# Mutating a nanobody against a Curtobacterium glutamine amidotransferase domain protein

How can a binder cover a helical surface where greasy valines and leucines lie among charged arginines and aspartates? Nonpolar groups favor burial, while charged ones need water or a partner. This site belongs to the glutamine amidotransferase type-2 domain-containing protein of Curtobacterium sp. Leaf261, and the binder is a 119-residue nanobody.

Target sequence: MDAHGSPARTTLAAHMNAMRQPRLDTDCTGRITVVADGSSAGTDERRAVLVDLGHAFVTTDDAELVAHLVERALAVDQDFVAAVRVAMVQLAGARPFVVLDAESGRLLLAEPAAWSGGVVRELTA

Starting nanobody: EVQLLESGGGLVQPGGSLRLSCAASGRTSRIQRMAWFRQAPGKERELVSEIVLGGFTNYADSVKGRFTISRDNSKNTLYLQMNSLKPEDTAVYYCNALSITSYGTNSYWGQGTLVTVSS

Modelled complex:
């Protein structure tokens, strides 16, 4: 059991264990935790834009990029679900990700799709 | 709601250029992504290029280096500059916009504009 012992963190771990090469990363503030497969080449244009906006990166993980995209969207609109939808569309990829908001304890699964924007659903323990 | 109107299609020779436009009207304030899709006869509709709020862009491999997507936010107009056109670029080109709220994502489509690349 991790330091939180929360059902949301247990559910997050279950989703992480179902992935091929899972990565777990947080945004600059620690509020947003993301689990997703894979890593970018470290030269992703979205990453460079976020660095210019003051975001700091320590990995090349796709999960880290997503966490910062959610963070940026939250700065514009404090609605967590909407922020995850915006980040999902901005990711422009087919890889699903799971997002935990430490403030609300809410856990969302995002499944991107280029044609429809994808689906976001809330996960419960 | 959002209405999308494409223009700029036509007949062009291989190696030529065209610029497509898509004017968005209505409730445009929640648009987070605009994109160009195309559908050639007998084929599935495919993503050509997309631009998200904040300026991130993406291109299909088949058009990279030849096509450029851009958006004029003051006019709510999406553009696709198509250079070095090939016969395989022949298709109906559709403008798409995604509008995002906490309640869902709404997808809007234009009527399409025909691009024909032929000698």
């Amino acid at each position: 059991m991790d330091a939180h012992g929360s059902p949301a963190r247990t559910t997050l771990a279950a989703h992480m264990n179902a992935m091929r090469q899972p990565r777990l990363d947080t945004d600059c503030t620690g509020r947003i935790t993301v689990v997703a497969d894979g890593s970018s080449a470290g030269t992703d244009e979205r990453r460079a834009v976020l660095v210019d906006l003051g975001h700091a990166f320590v990995t090349t993980d796709d999960a880290e990029l997503v966490a910062h995209l959610v963070e940026r969207a939250l700065a514009v609109d404090q609605d967590f679900v909407a922020a995850v939808r915006v980040a999902m569309v901005q990711l422009a990829g087919a890889r699903p990700f799971v997002v935990l908001d430490a403030e609300s304890g809410r856990l969302l699964l995002a499944e991107p799709a280029a044609w429809s924007g994808g689906v976001v659903r809330e996960l419960t323990a | 709601e959002v209405q999308l109107l494409e223009s700029g299609g036509g007949l062009v020779q291989p190696g030529g250029s065209l610029r497509l436009s898509c004017a968005a009207s209505g409730r445009t304030s929640r648009i987070q992504r605009m994109a160009w899709f195309r559908q050639a006869p007998g084929k599935e509709r495919e993503l050509v290029s997309e631009i998200v709020l904040g300026g991130f862009t993406n291109y299909a491999d088949s058009v990279k280096g030849r096509f450029t997507i851009s958006r004029d936010n003051s006019k709510n107009t999406l553009y696709l500059q198509m250079n070095s056109l090939k016969p395989e670029d022949t298709a109906v080109y559709y403008c798409n916009a995604l509008s995002i709220t906490s309640y869902g994502t709404n997808s809007y489509w234009g009527q399409g504009t025909l691009v024909t690349v032929s000698s």

All structures here are computed, and every effect on binding is inferred from those models rather than measured. Numbering runs sequentially along each chain, without an antibody scheme. Each variant is built on and compared with the template, the best design so far.

1. Leu98Arg puts a charge in the binder's CDR3, where leucine rests against the target's Val89 and Ser116. The predicted verdict is reduced binding. The variant has no reliable docked position, perhaps because a long, charged side chain suits the nonpolar Val89 poorly.

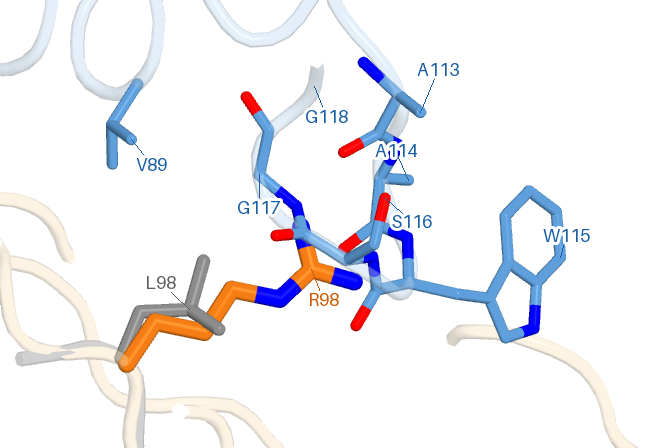
Leu98Arg near the target's Val89 and Ser116, with the old side chain gray, the new one orange and target residues blue, as in all close-ups. In every panel, a dashed line is a polar contact in that particular model; some don't hold up in repeat predictions, and the text doesn't count them.

2. Leu98Val shortens the same leucine beside the target's Val89 and Ser116 but keeps it nonpolar. The modelled consequence is weakened binding. No trustworthy complex emerges. Taken with the arginine, this suggests that leucine's reach and shape matter along with its greasiness.

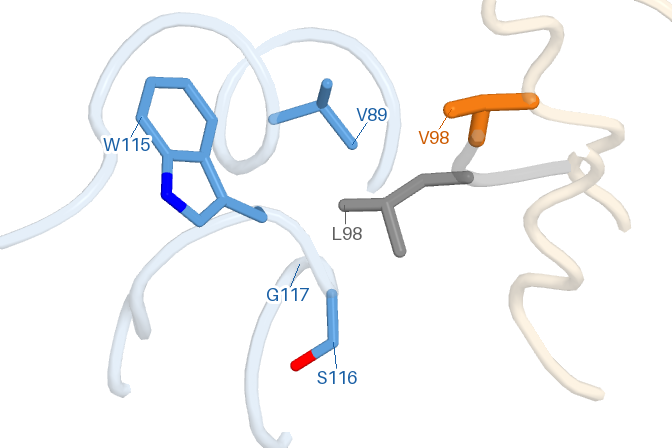
Leu98Val with the target's Val89, Trp115 and Ser116.

3. Arg33Asn replaces a CDR1 arginine that lies against the target's Val89 and hydrogen-bonds to the backbone of its Ala114. In this variant, predicted recognition is poorer than in the template. Its placement is uncertain; asparagine may be too short to keep those contacts.

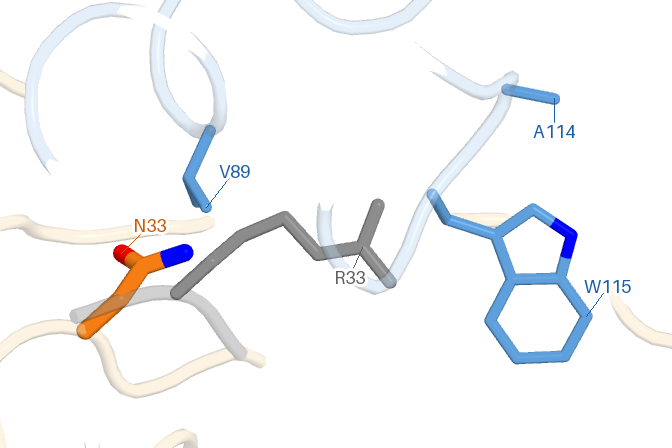
Arg33Asn with the target's Val89, Ala114 and Trp115.

4. Phe56Asp removes a CDR2 ring that touches the target's Arg46, Val49, Leu69 and Gln90. Predicted affinity probably stays level with the template. Asp56 forms a salt bridge with the target's Arg46 but sits near the like-charged Glu45. The binder's Gln32 also gains a hydrogen bond to Gln90, and its Glu50 meets Ala92. Gains and losses may cancel, and the template keeps phenylalanine.

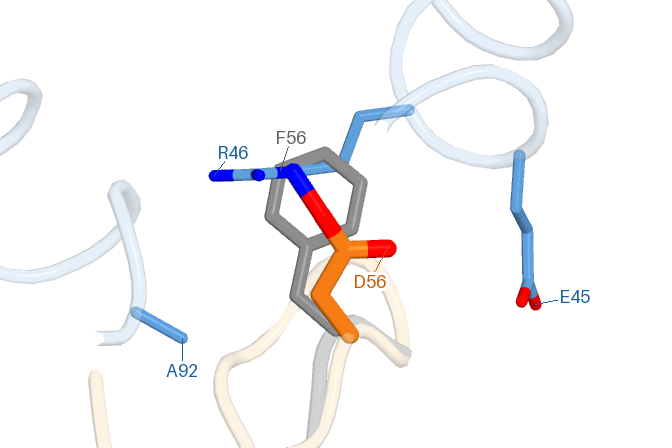
Phe56Asp with the target's Glu45, Arg46 and Ala92.

5. Phe56Gln swaps that ring, with the same contacts, for an uncharged amide. Applied to this binder, the mutation is predicted to be neutral. Gln56 still touches the target's Arg46 and Val49. The ring appears dispensable here, though neither replacement earns a place in the template.

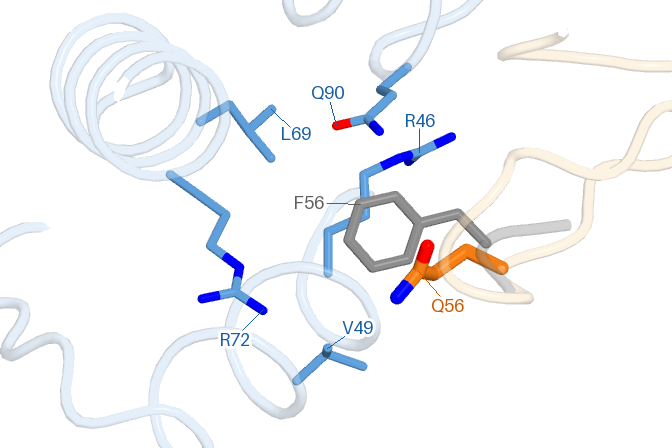
Phe56Gln with the target's Arg46, Val49, Leu69 and Gln90.

6. Ile100Asn makes a CDR3 position polar where isoleucine nestles against the target's Arg85, Val86 and Val89. The computed verdict is reduced binding. The complex cannot be modelled with confidence. An amide would probably give up water here without finding partners on the valines.

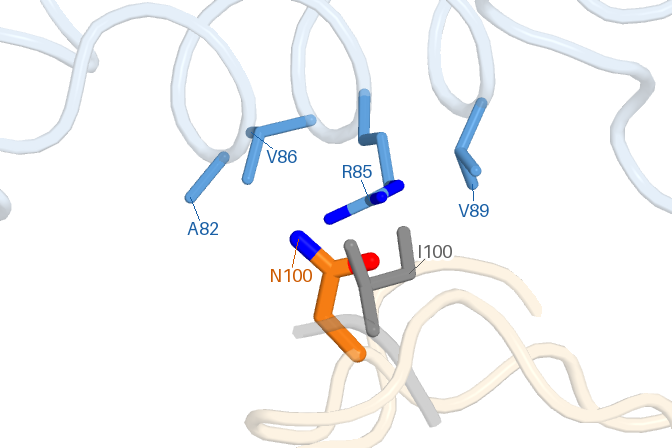
Ile100Asn with the target's Arg85, Val86 and Val89.

7. Ile100Trp offers the target's Arg85, Val86 and Val89 a large aromatic surface in place of isoleucine. The expected consequence is weakened binding. No dependable pose results, and the bulky indole may not fit the space.

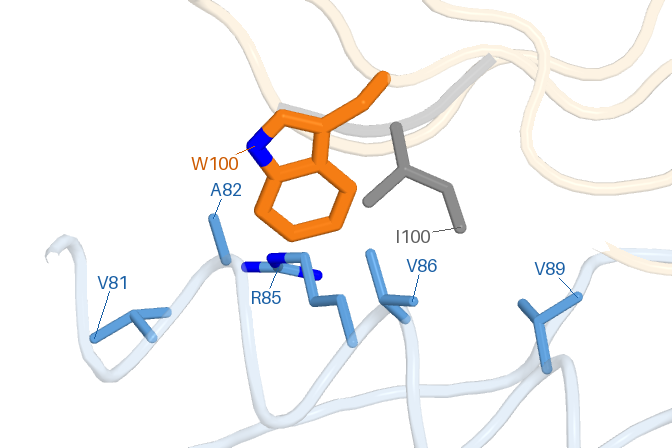
Ile100Trp with the target's Ala82, Arg85, Val86 and Val89.

8. Gln32Ile replaces a CDR1 glutamine that leans on the target's Val86. Predicted recognition is poorer than in the template. With the docking left unresolved, the contacts offer no explanation, but placing a nonpolar group beside a valine is evidently not enough.

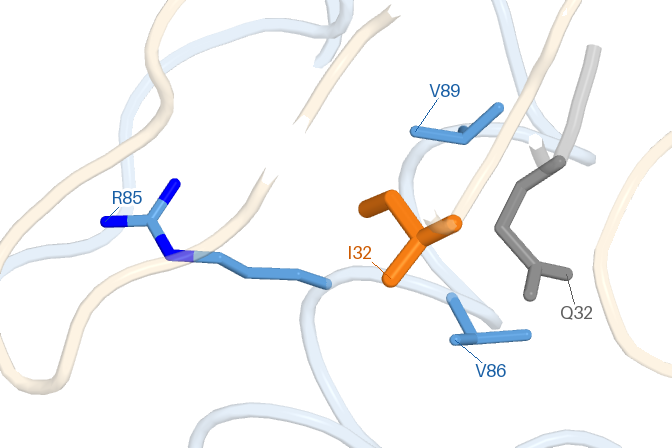
Gln32Ile with the target's Arg85, Val86 and Val89.

9. Gly104Val adds a side chain where CDR3 only grazes the target's Arg85. Modelled affinity probably stays where it was. Valine makes equally little contact, suggesting a peripheral position, and the template retains glycine.

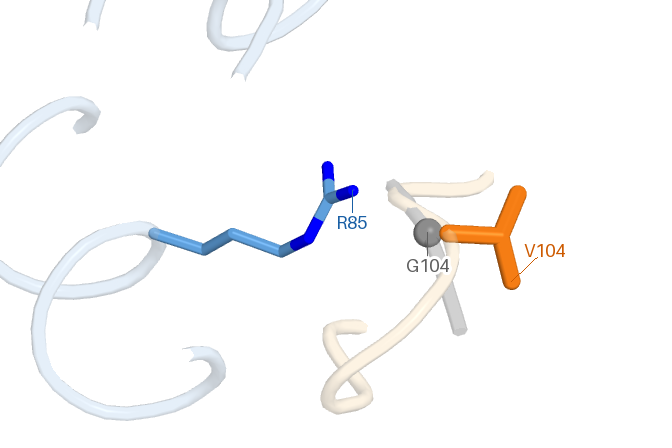
Gly104Val with the target's Arg85.

10. Ile100Phe tries a smaller ring than tryptophan where isoleucine meets the target's Arg85, Val86 and Val89. The mutation is predicted to be detrimental. The binder again lacks a convincing placement. This spot seems to prefer a compact, branched hydrocarbon to either a ring or an amide.

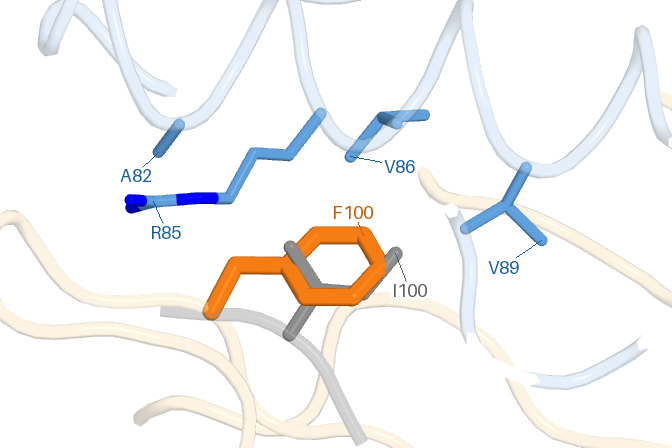
Ile100Phe with the target's Ala82, Arg85, Val86 and Val89.

11. Gln32Tyr installs a phenol in place of the glutamine touching the target's Val86. The predicted verdict is greatly improved binding, and this becomes the template. Tyr32 spans the target's Val76, Asp77 and Val86 and hydrogen-bonds to Asp77. Unlike isoleucine, it combines a long nonpolar surface with a polar tip, which probably explains the gain.

The interface also rearranges. The binder's Arg30 gains a salt bridge to Asp77, its Leu53 reaches Val76, and its Ser102 meets Val81. Meanwhile its Arg33 loses the bond to Ala114, Leu98 leaves Ser116, and Ile100 leaves Val89.

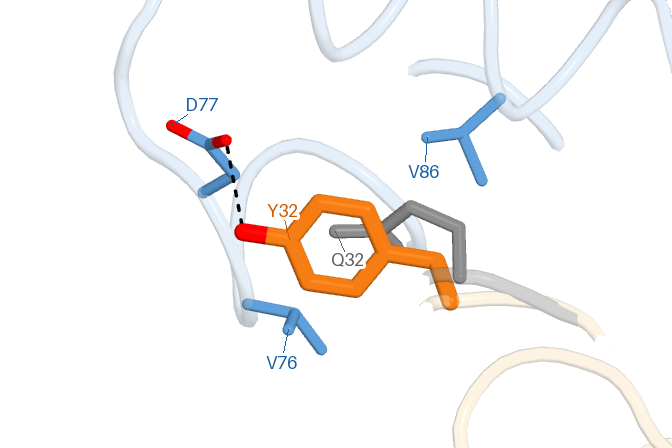
Gln32Tyr with the target's Val76, Asp77 and Val86.

12. Ile100Asp introduces a negative charge where isoleucine now contacts the target's Arg85 and Val86. The computed consequence is severely weakened binding. No credible complex is found. Although a salt bridge with Arg85 is conceivable, stripping water from a carboxylate beside Val86 probably costs too much.

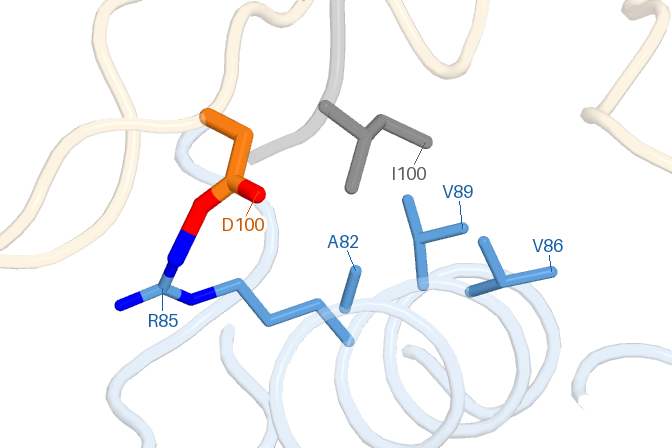
Ile100Asp with the target's Arg85, Val86 and Val89.

13. Arg30Lys changes the CDR1 residue that forms a salt bridge with the target's Asp77. Predicted recognition improves over the template, so lysine is carried forward alongside Tyr32. Lys30 makes the same salt bridge, and the contacts do not reveal why it does better.

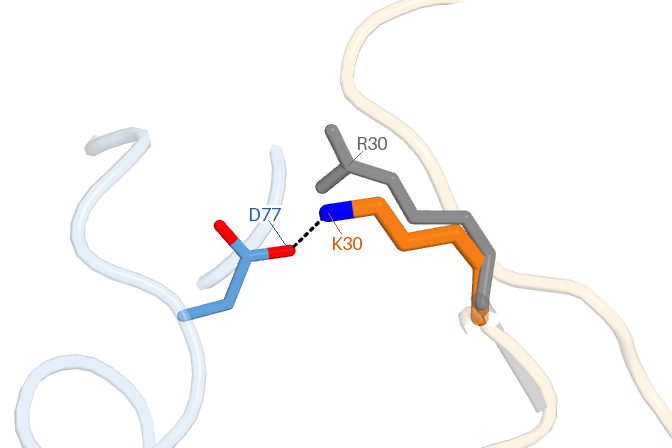
Arg30Lys with the target's Asp77.

14. Ser102Ile enlarges a CDR3 serine that touches the target's Val81 and hydrogen-bonds through its backbone to Arg85. Modelled affinity probably sinks far below the template. The variant cannot be placed reliably. A branched side chain may crowd the helix and displace the backbone that makes this bond.

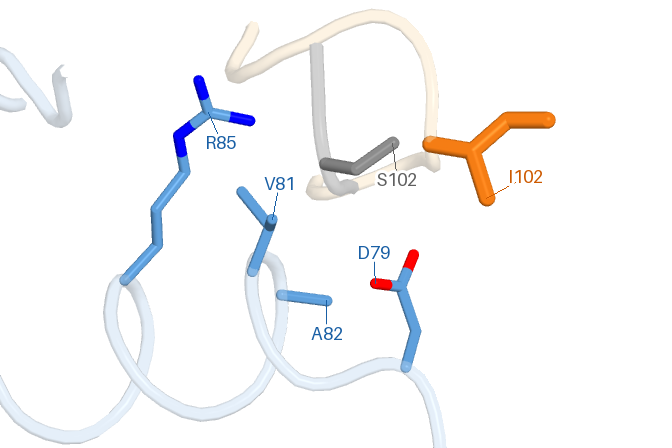
Ser102Ile with the target's Asp79, Val81, Ala82 and Arg85.

15. Leu53Phe enlarges a CDR2 leucine seated against the target's Ala73, Val76 and Val86. The mutation is predicted to be strongly detrimental. Phe53 keeps those neighbors and adds Arg72, but the binder's Tyr32 loses its packing against Val76 and Asp77. The ring probably gains its extra contact at the expense of a more valuable one.

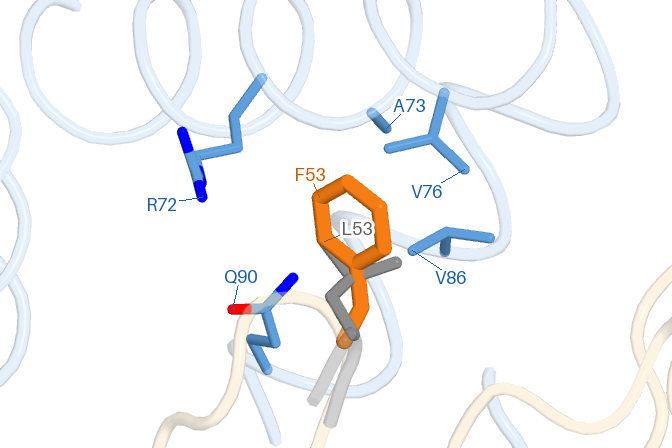
Leu53Phe with the target's Arg72, Ala73, Val76 and Val86.

16. Arg33Asn returns on the present template, where the arginine touches the target's Val89 but no longer bonds to Ala114. The computed verdict is sharply reduced binding. Asn33 hardly reaches Val89, and a new contact between the binder's Phe37 and the target's Trp115 does not compensate. Both tests suggest that arginine's length matters, probably because its hydrocarbon stem covers the valine.

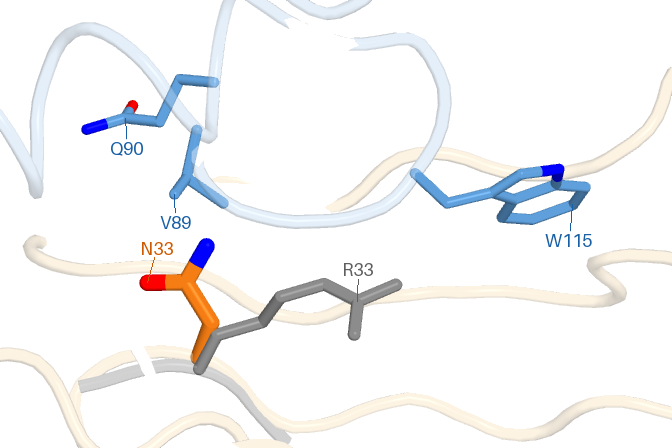
Arg33Asn with the target's Val89, Gln90 and Trp115.

17. Tyr32Gln restores the original glutamine in place of the tyrosine that covers the target's Val76, Asp77 and Val86 and hydrogen-bonds to Asp77. The predicted consequence is greatly weakened binding. Gln32 retains only Val86. The binder's Ser102 trades its backbone bond to Arg85 for a hydrogen bond to Asp79, and its Phe37 meets Trp115. The reversal supports tyrosine's importance even with Lys30 present.

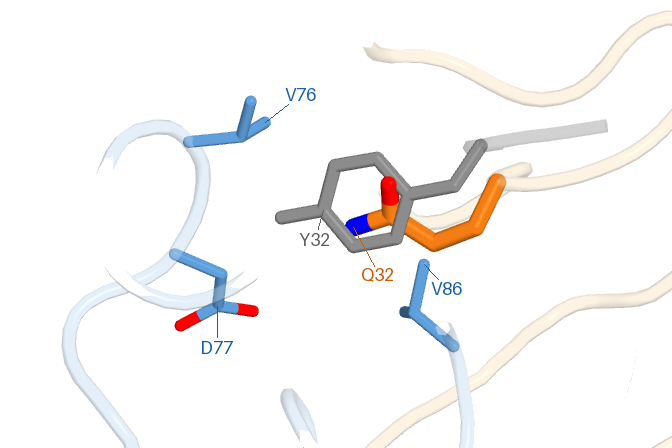
Tyr32Gln with the target's Val76, Asp77 and Val86.

18. Gly55Val adds a branched side chain where CDR2 merely brushes the target's Val49. Predicted recognition improves over the template, and valine is kept. Val55 now sits against Val49, and the binder's Leu53 gains the target's Arg72, although its Thr101 loses a backbone hydrogen bond to Arg85. Covering more nonpolar surface probably outweighs that loss.

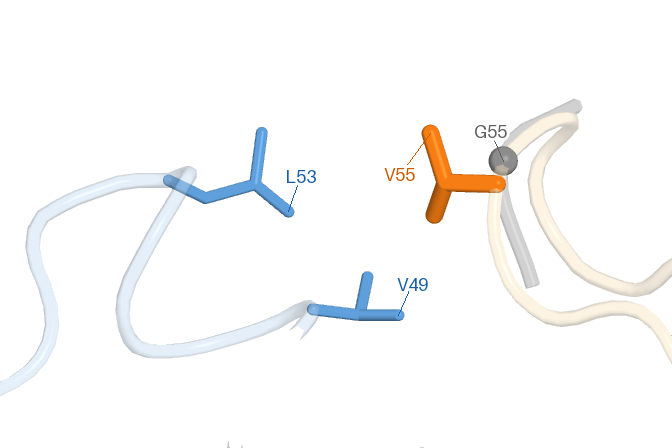
Gly55Val with the target's Val49 and Leu53.

The best design overall is Arg30Lys/Gln32Tyr/Gly55Val, which has a confidently modelled interface and is predicted to bind far better than the starting nanobody.

Final nanobody: EVQLLESGGGLVQPGGSLRLSCAASGRTSKIYRMAWFRQAPGKERELVSEIVLGVFTNYADSVKGRFTISRDNSKNTLYLQMNSLKPEDTAVYYCNALSITSYGTNSYWGQGTLVTVSS

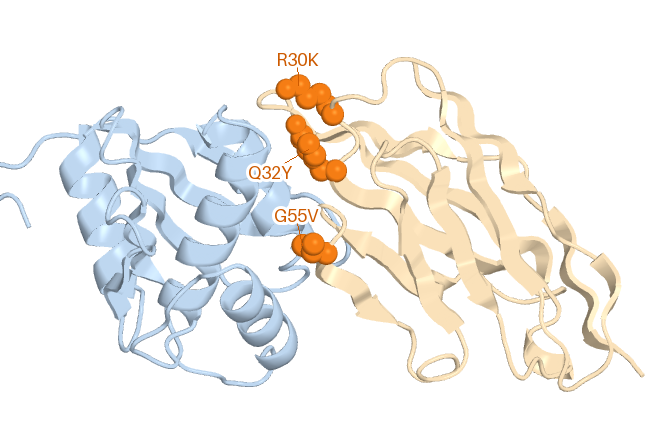
The final complex, with the target pale blue, the binder pale orange and side chains that differ from the start as orange spheres.

The predictions favor a binder that covers the target's valines with well-fitted side chains while pairing with its Asp77. In CDR1, that means tyrosine at 32 to span Val76 and Val86 and hydrogen-bond to Asp77, lysine at 30 for the salt bridge, and a long arginine at 33 over Val89. In CDR2, they favor leucine at 53 against Ala73, Val76 and Val86, and valine at 55 against Val49. In CDR3, they favor leucine at 98 and isoleucine at 100 along the helix bearing Arg85, Val86 and Val89, with a small serine at 102 whose backbone bonds to Arg85. Binder positions 56 and 104 appear more tolerant, at least in the starting design.

The models disfavor rings at binder positions 53 and 100, polar or charged replacements at 98 and 100, shorter side chains at 32, 33 and 98, and added bulk at 102. Extra nonpolar surface seems to help only where it fits without displacing a neighbor.